# Tuning a minibinder against an RlpA-like protein

The target is an RlpA-like protein double-psi beta-barrel domain-containing protein from Bdelloidea.

Target sequence: MAGSDYSTCGTNRARSLDENDEKIYTAALNQVQFDPYTVSGIPSTNPVCQKKAIVKGSKGEIVVRFVDRCRDCKEGNIALTYDGFMAVAGELGNGHTDIAWHFL

Starting binder: GPIHRGKAELDLLDARDAVRNQPLSIPQLLDMFQALYRIGMEHRGDPAVAKALEERRADIERALSRRKLPAHINVLFDVLLASQEKRHAANQ

Co-folded model of the target and the binder:
């Protein structure tokens, strides 16, 4: 979605943060897994917001923090920023890469 | 906790932020441009994806146009842009 820098969780989406010398990448969770946790019908209060996960791809493993909802993602999918995507995939390819992930 | 399996997808809005917030090389910008068109082809017919891709394409083109590129890189970029636009239009 163009035209807004604010995520569903109310934070800037384009960020890769060091926290105690650890890189934590931002991510968006698919709506199928995001929406059941939305409390009071207000997406920014969803407990998924700010939860961390370990995401493993063919070229690496990263820690992400969920800051957004991916409207067009299928169940099991997550959207990653360029830096996070390159860390798990090693290349842009066709813009998708297989992953396994779990919440921390 | 349970392990989920799926795909990581390149965030369509991130191309704008990457261009504005991180210094990407010209090869990286061209790679990103090609990946965005491939994603658009896979999600053909979704107007939200098509709009997001067009906006990201414009952001990348603007970023590349603002740089003083060697002549051979400008020619390569023009060829890639024309090829991607023709392929995109043919699949519409």
């Amino acid at each position: 979605m163009a035209g807004s820098d604010y995520s569903t969780c109310g934070t800037n989406r384009a960020r890769s943060l060091d926290e105690n010398d650890e890189k934590i990448y931002t991510a968006a969770l698919n709506q199928v897994q995001f929406d059941p946790y939305t409390v009071s019908g207000i997406p920014s209060t969803n407990p998924v917001c700010q939860k961390k996960a370990i995401v493993k791809g063919s070229k690496g493993e990263i820690v992400v923090r969920f800051v957004d909802r991916c409207r067009d993602c299928k169940e099991g999918n997550i959207a990653l920023t360029y830096d996070g995507f390159m860390a798990v995939a090693g290349e842009l390819g066709n813009g998708h890469t297989d992953i396994a992930w779990h919440f921390l | 906790g349970p392990i989920h399996r799926g795909k990581a997808e390149l965030d369509l809005l991130d191309a704008r932020d990457a261009v504005r917030n991180q210094p990407l090389s010209i090869p990286q910008l061209l790679d990103m441009f090609q990946a965005l068109y491939r994603i658009g082809m896979e999600h053909r017919g979704d107007p939200a994806v098509a709009k997001a891709l067009e906006e990201r394409r414009a952001d990348i083109e603007r970023a590349l146009s603002r740089r003083k590129l060697p002549a051979h890189i400008n020619v390569l970029f023009d060829v890639l842009l024309a090829s991607q636009e023709k392929r995109h239009a043919a699949n519409q």

Every gain, loss and tie described here, like every structure, is a computational estimate rather than a measurement.

## Q28A/A48Q

The binder's Gln28, in helix 2, hydrogen-bonds to target Tyr82, while Ala48, in helix 3, grazes target Arg71. Changing both leaves predicted binding about the same, so the starting design remains the template, the best design so far.

Neither new residue makes a lasting contact. The pose shifts and other contacts with Tyr82 disappear, suggesting some latitude around this ring.

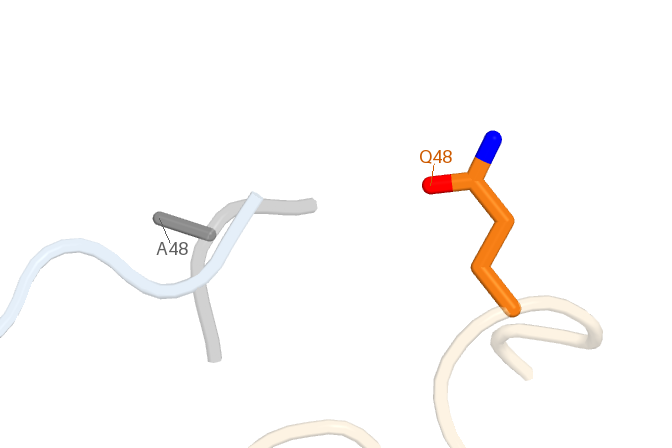
A48Q, with the old binder overlaid on the new pose; close-ups show old side chains in gray, new ones in orange and any nearby target residues in blue. Here and below, any dashes link polar atoms that lie close in one sampled model; some don't hold up in repeat predictions, and the text doesn't count them.

## E9W/N21L

Glu9, on the binder's strand, hydrogen-bonds to target Asn77 and rests against His96. Asn21, in binder helix 1, has no steady partner. The mutant is an equally good predicted binder, and ties are not carried forward.

Trp9 lies against Asn77 and His96, while Leu21 stays unengaged. Losses elsewhere, including binder Asp11's salt bridge to target Arg13, may offset the new packing.

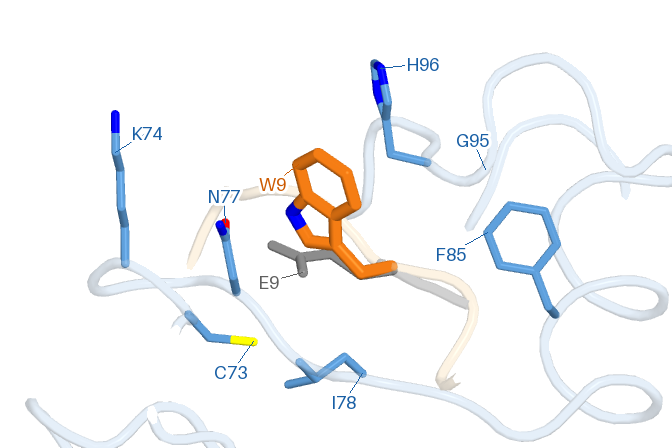
E9W beside target Asn77, Ile78 and His96.

## Q28I/E42M

These changes replace two polar residues in helix 2: Gln28, hydrogen-bonded to target Tyr82, and Glu42, bonded to target His96. The result is neither a better nor a poorer predicted binder.

Ile28 loses touch with the target, Met42 leans on His96, and binder Asp14 gains a salt bridge to target Arg15. Neither original hydrogen bond appears essential.

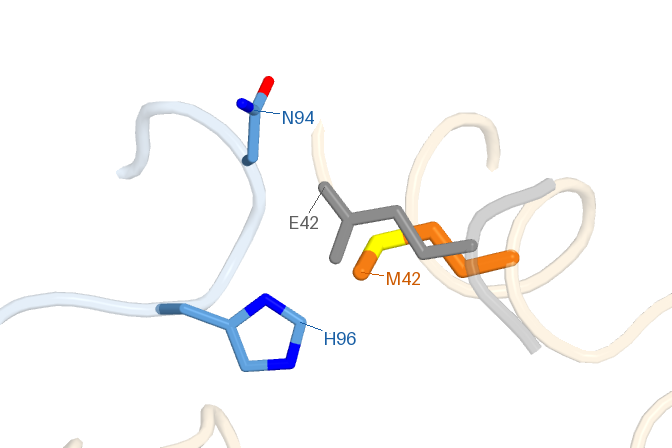
E42M with target Asn94 and His96.

## L10Y

The strand's Leu10 sits against target Tyr82 and Phe85 and shares a backbone hydrogen bond with Gly95. Tyrosine here gives a comparable predicted binder.

Tyr10 keeps those contacts and adds packing against target Thr81, Leu92 and Gly95. There seems to be room for a ring, but little reward for filling it.

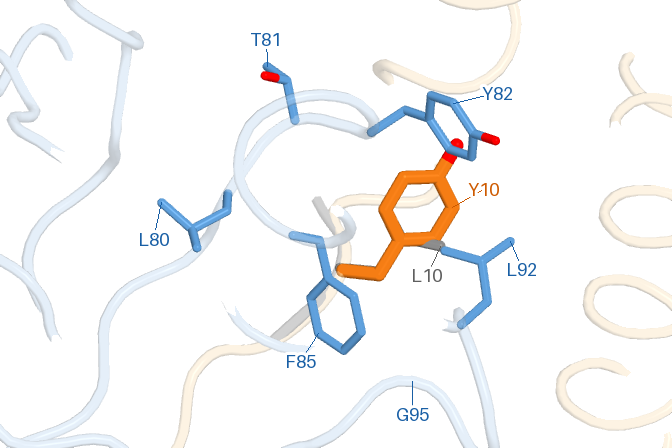
L10Y among target Thr81, Tyr82, Phe85, Leu92 and Gly95.

## P2V

Pro2, near the binder's N terminus, only brushes target Trp101 and His102. As a predicted binder, the valine mutant ties with the template.

Val2 is just as peripheral, which probably explains the tie. Binder Asp11 loses its salt bridge to target Arg13 at no evident cost.

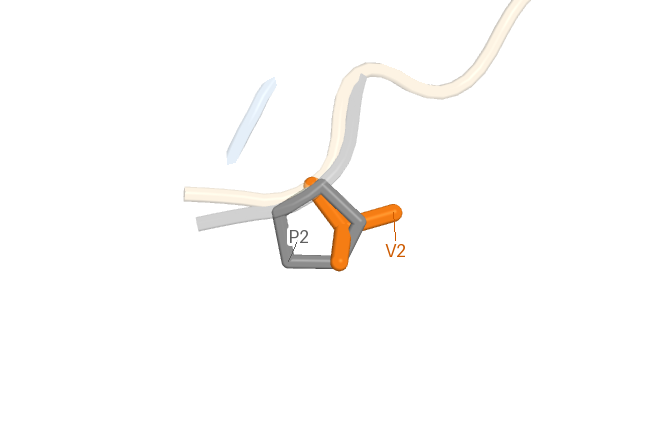
P2V, with no target residue near enough to draw.

## E9L

Besides contacting target Asn77 and His96, binder Glu9 pairs its backbone with target Ile78 and Leu80. Swapping in leucine makes little predicted difference.

Leu9 gives up the Asn77 bond but retains the His96 packing and backbone pairing. The main chain seems to matter most here.

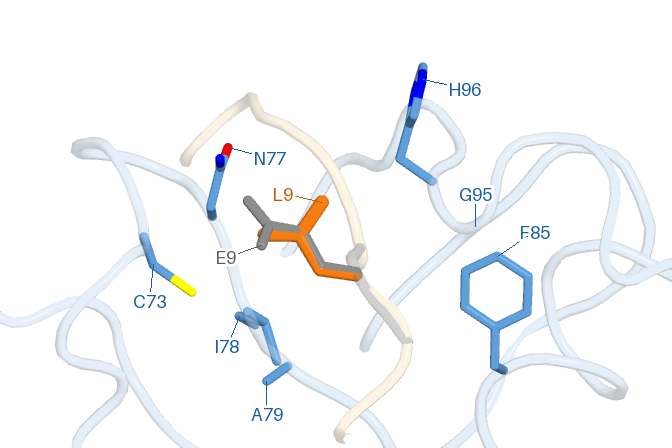
E9L near target Asn77, Ile78 and His96.

## M32L

In helix 2, Met32 presses against target Tyr82. With leucine in its place, the design is much the same as a predicted binder.

Leu32 merely skims target Leu92, and binder Leu24 also lets go of Tyr82. These particular contacts with the ring look dispensable.

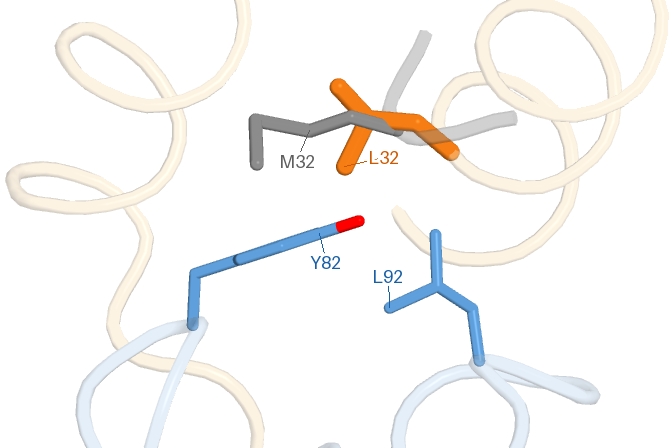
M32L with target Tyr82 and Leu92.

## D17Y

Asp17, in helix 1, makes only glancing contact with target Ala14. Tyrosine here produces a far poorer predicted binder and is discarded.

The mutant cannot be placed reliably on the target, so contacts offer no explanation. The ring may crowd the interface, or the lost negative charge may matter.

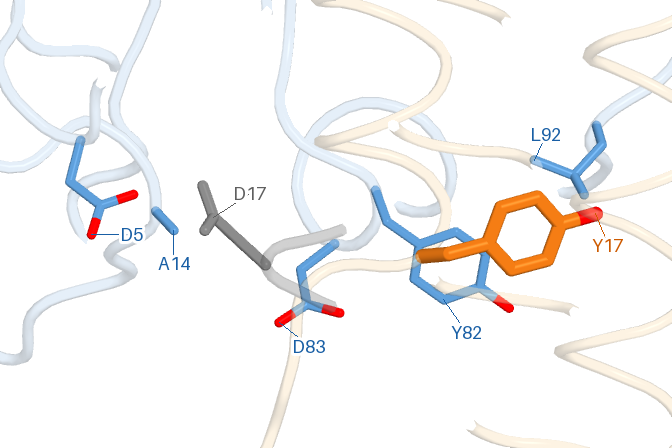
D17Y overlaid on the template's pose, near target Ala14, Tyr82 and Asp83.

## A8Y/L24G

The strand's Ala8 tucks against target Leu80, Phe85 and Ile99, while Leu24, in a binder loop, touches target Tyr82. Together the changes give a much poorer predicted binder, and the template stands.

No dependable pose emerges. Tyrosine plausibly overfills a hydrophobic space suited to a methyl group, though glycine could also loosen the loop. Neither change is tested alone.

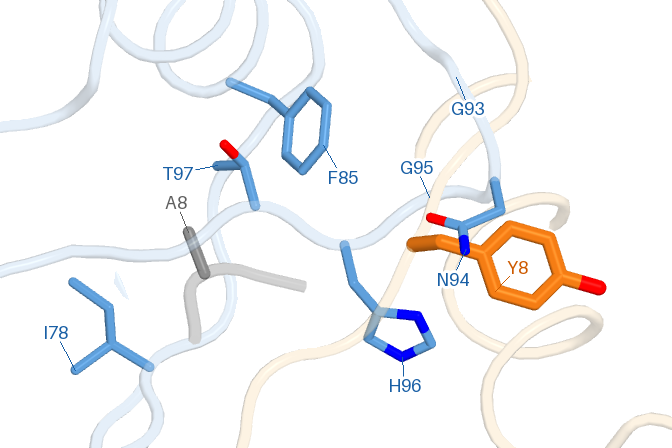
A8Y overlaid on the template's pose, near target Ile78, Phe85 and Thr97.

## G6M/D31W

Gly6, on the strand, shares a backbone hydrogen bond with target Ile99, and helix 2's Asp31 lies against target Leu92. This mutant is a far poorer predicted binder and is dropped.

Its position on the target is uncertain. A side chain at position 6 might pry the paired strands apart, but the bulky Trp31 could also be responsible.

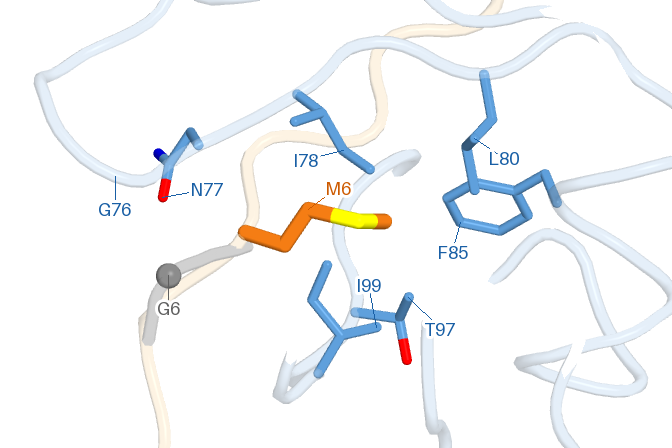
G6M amid target Ile78, Leu80, Thr97 and Ile99.

## A18V/N91Q

Ala18, in helix 1, just reaches target Tyr82. Asn91, in binder helix 4, has no regular target contact. The pair makes a far better predicted binder, which becomes the template.

Val18 now packs against Tyr82, while Gln91 remains free. Valine's extra methyl groups meeting the aromatic ring are the likelier cause, although the two changes are never separated.

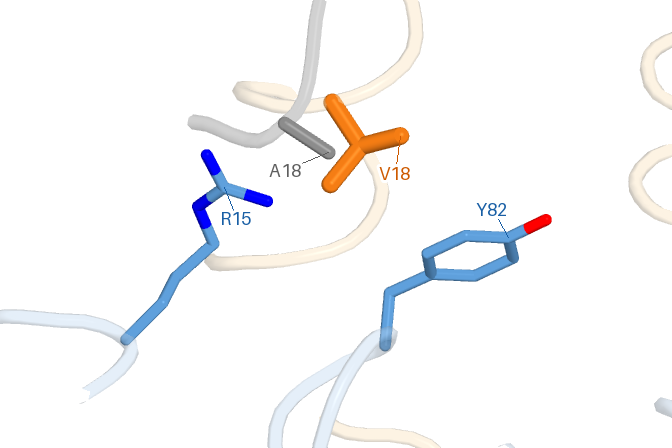
A18V beside target Arg15 and Tyr82.

## E9M

In the new template, binder Glu9 touches target Cys73 and His96 and sits near the similarly charged Asp72. Methionine yields an equivalent predicted binder and is not kept.

Met9 preserves the backbone pairing and His96 contact. It removes one possible repulsion, but binder Asp46 now approaches Asp72. As with tryptophan and leucine, side-chain identity seems to count for little.

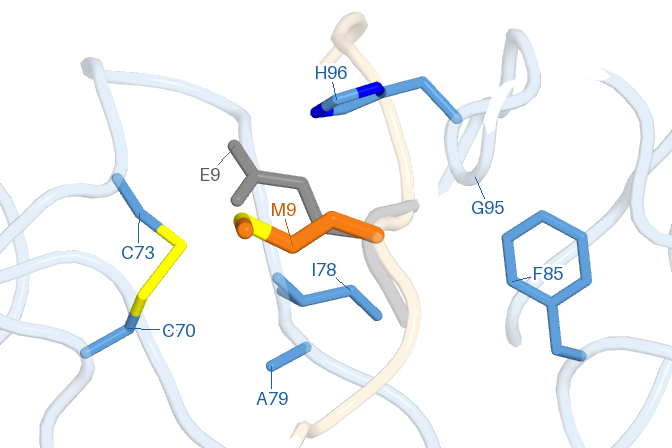
E9M near target Cys73, Ile78 and His96.

## Q84R

Gln84, in helix 4, has no stable contact with the target. Arginine makes this a poorer predicted binder, so glutamine stays.

Arg84 finds no steady partner either, leaving the decline unexplained by contacts.

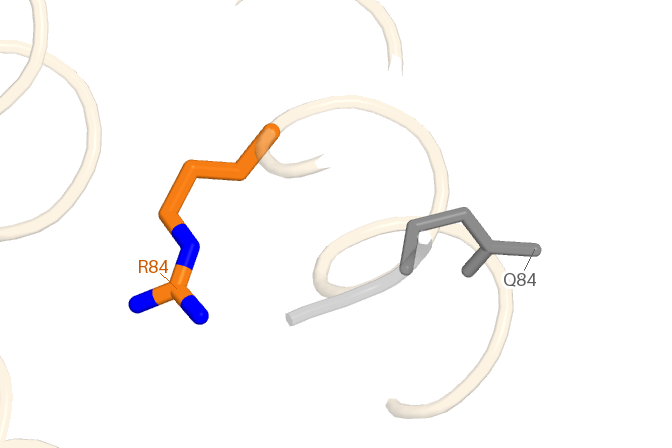
Q84R, with the old binder overlaid on the new pose.

## R67E

This change reverses the charge of Arg67, another helix 4 residue without a lasting target contact. The mutant is a much better predicted binder and takes over as the template, retaining A18V/N91Q.

Glu67 does not engage the target either. Elsewhere, binder Leu10 gains packing against target Phe85 and Gly95, binder Arg38 bonds to the backbone of target Gly93, and contacts with target Arg13 fade. The benefit is presumably indirect, perhaps through overall charge or the way the helices settle.

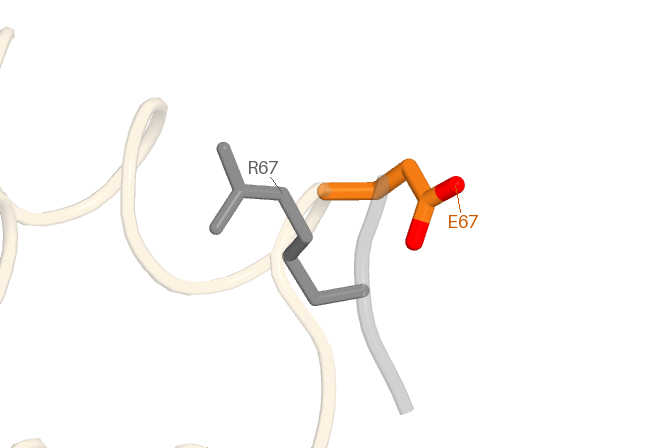
R67E, with no target residue close enough to show.

## D14E

Asp14, in helix 1, forms a salt bridge with target Arg15, touches Thr81 and hydrogen-bonds to the backbone of Tyr82. Lengthening it by one carbon gives a far poorer predicted binder, so aspartate stays.

Glu14 keeps only the Thr81 contact, and binder Leu10 and Ile39 lose packing against the target's Leu92–Gly95 loop. Since the charge is unchanged, this site probably depends on aspartate's shorter reach.

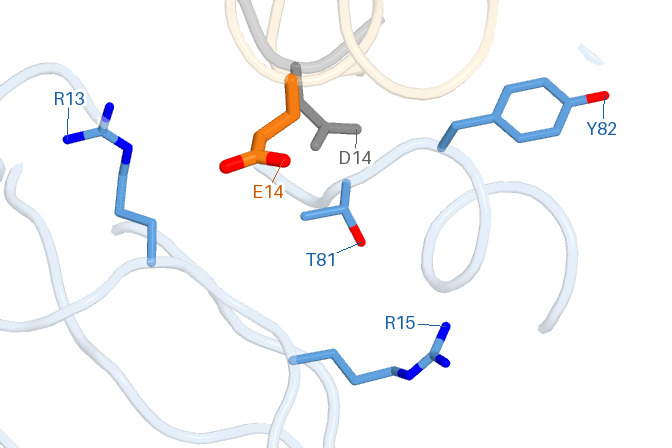
D14E with target Arg13, Arg15, Thr81 and Tyr82.

## A35W

Helix 2's Ala35 rests on target Leu92. With tryptophan, the design is a poorer predicted binder and is set aside.

Trp35 reaches target Leu92, Asn94 and Gly95, but binder Ile39 and Leu10 lose contacts with that same loop. The large ring seems to displace its neighbors' packing.

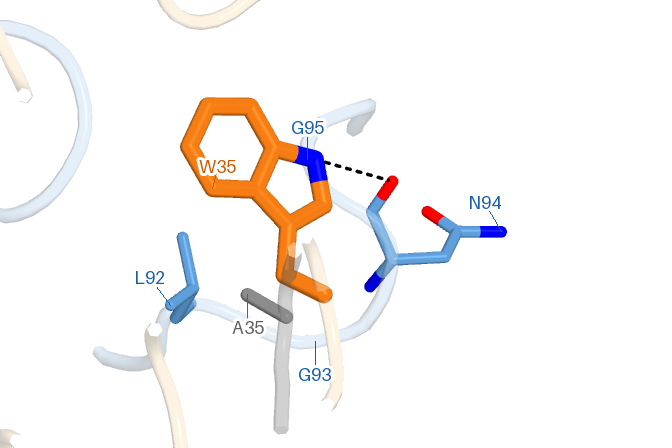
A35W against target Leu92, Gly93, Asn94 and Gly95.

## R5E

The strand's Arg5 lies against target Ala100. Reversing its charge gives a similar predicted binder, leaving the template unchanged.

Glu5 only grazes target Gly76 and Ile99, while binder Ile3 picks up contact with target His102. Positive charge appears unnecessary here.

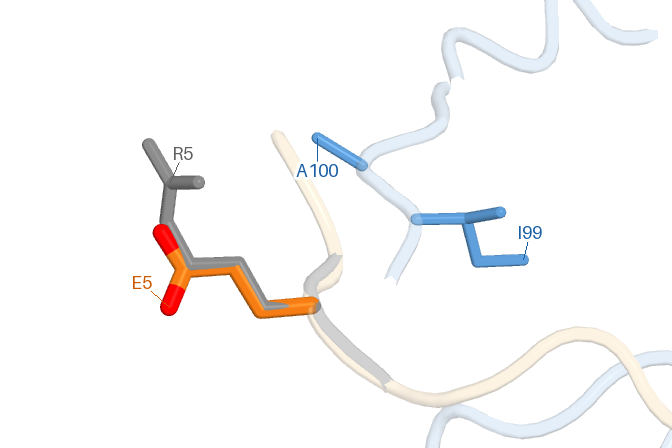
R5E beside target Ile99 and Ala100.

## A18V/R67E/N91Q together

The best design carries these three changes. It is a far better predicted binder than the start, with a confidently modelled interface.

Final sequence: GPIHRGKAELDLLDARDVVRNQPLSIPQLLDMFQALYRIGMEHRGDPAVAKALEERRADIERALSREKLPAHINVLFDVLLASQEKRHAAQQ

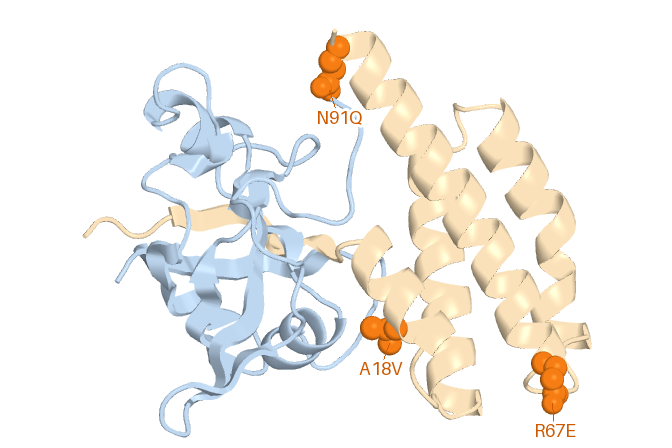
The final complex, with the target pale blue, the binder pale orange and the changed side chains as orange spheres.

## What this target wants

The predictions favor a binder strand, positions 4 to 10, whose backbone pairs with target Ile78 and Leu80 on one side and the Gly95–Trp101 stretch on the other. Gly6 and Ala8 are safest kept small, although that evidence comes from double mutants. Position 9 accepts varied side chains, position 5 either charge, and position 10 leucine or tyrosine.

In helix 1, they favor aspartate at 14, spanning target Arg15 and the Tyr82 backbone, and probably a compact hydrophobic residue at 18. In helix 2, a small Ala35 appears to let Arg38 and Ile39 meet the target's Leu92–Gly95 loop. In helix 4, glutamate is preferred to arginine at 67, and the final model places the polar Gln84, Glu85 and His88 against target Arg71 and Asp72.

The changes to avoid are tyrosine at 17, tryptophan at 35, arginine at 84 and even the conservative glutamate at 14. Side chains that fit the existing space generally fare better in these predictions than those that simply add bulk.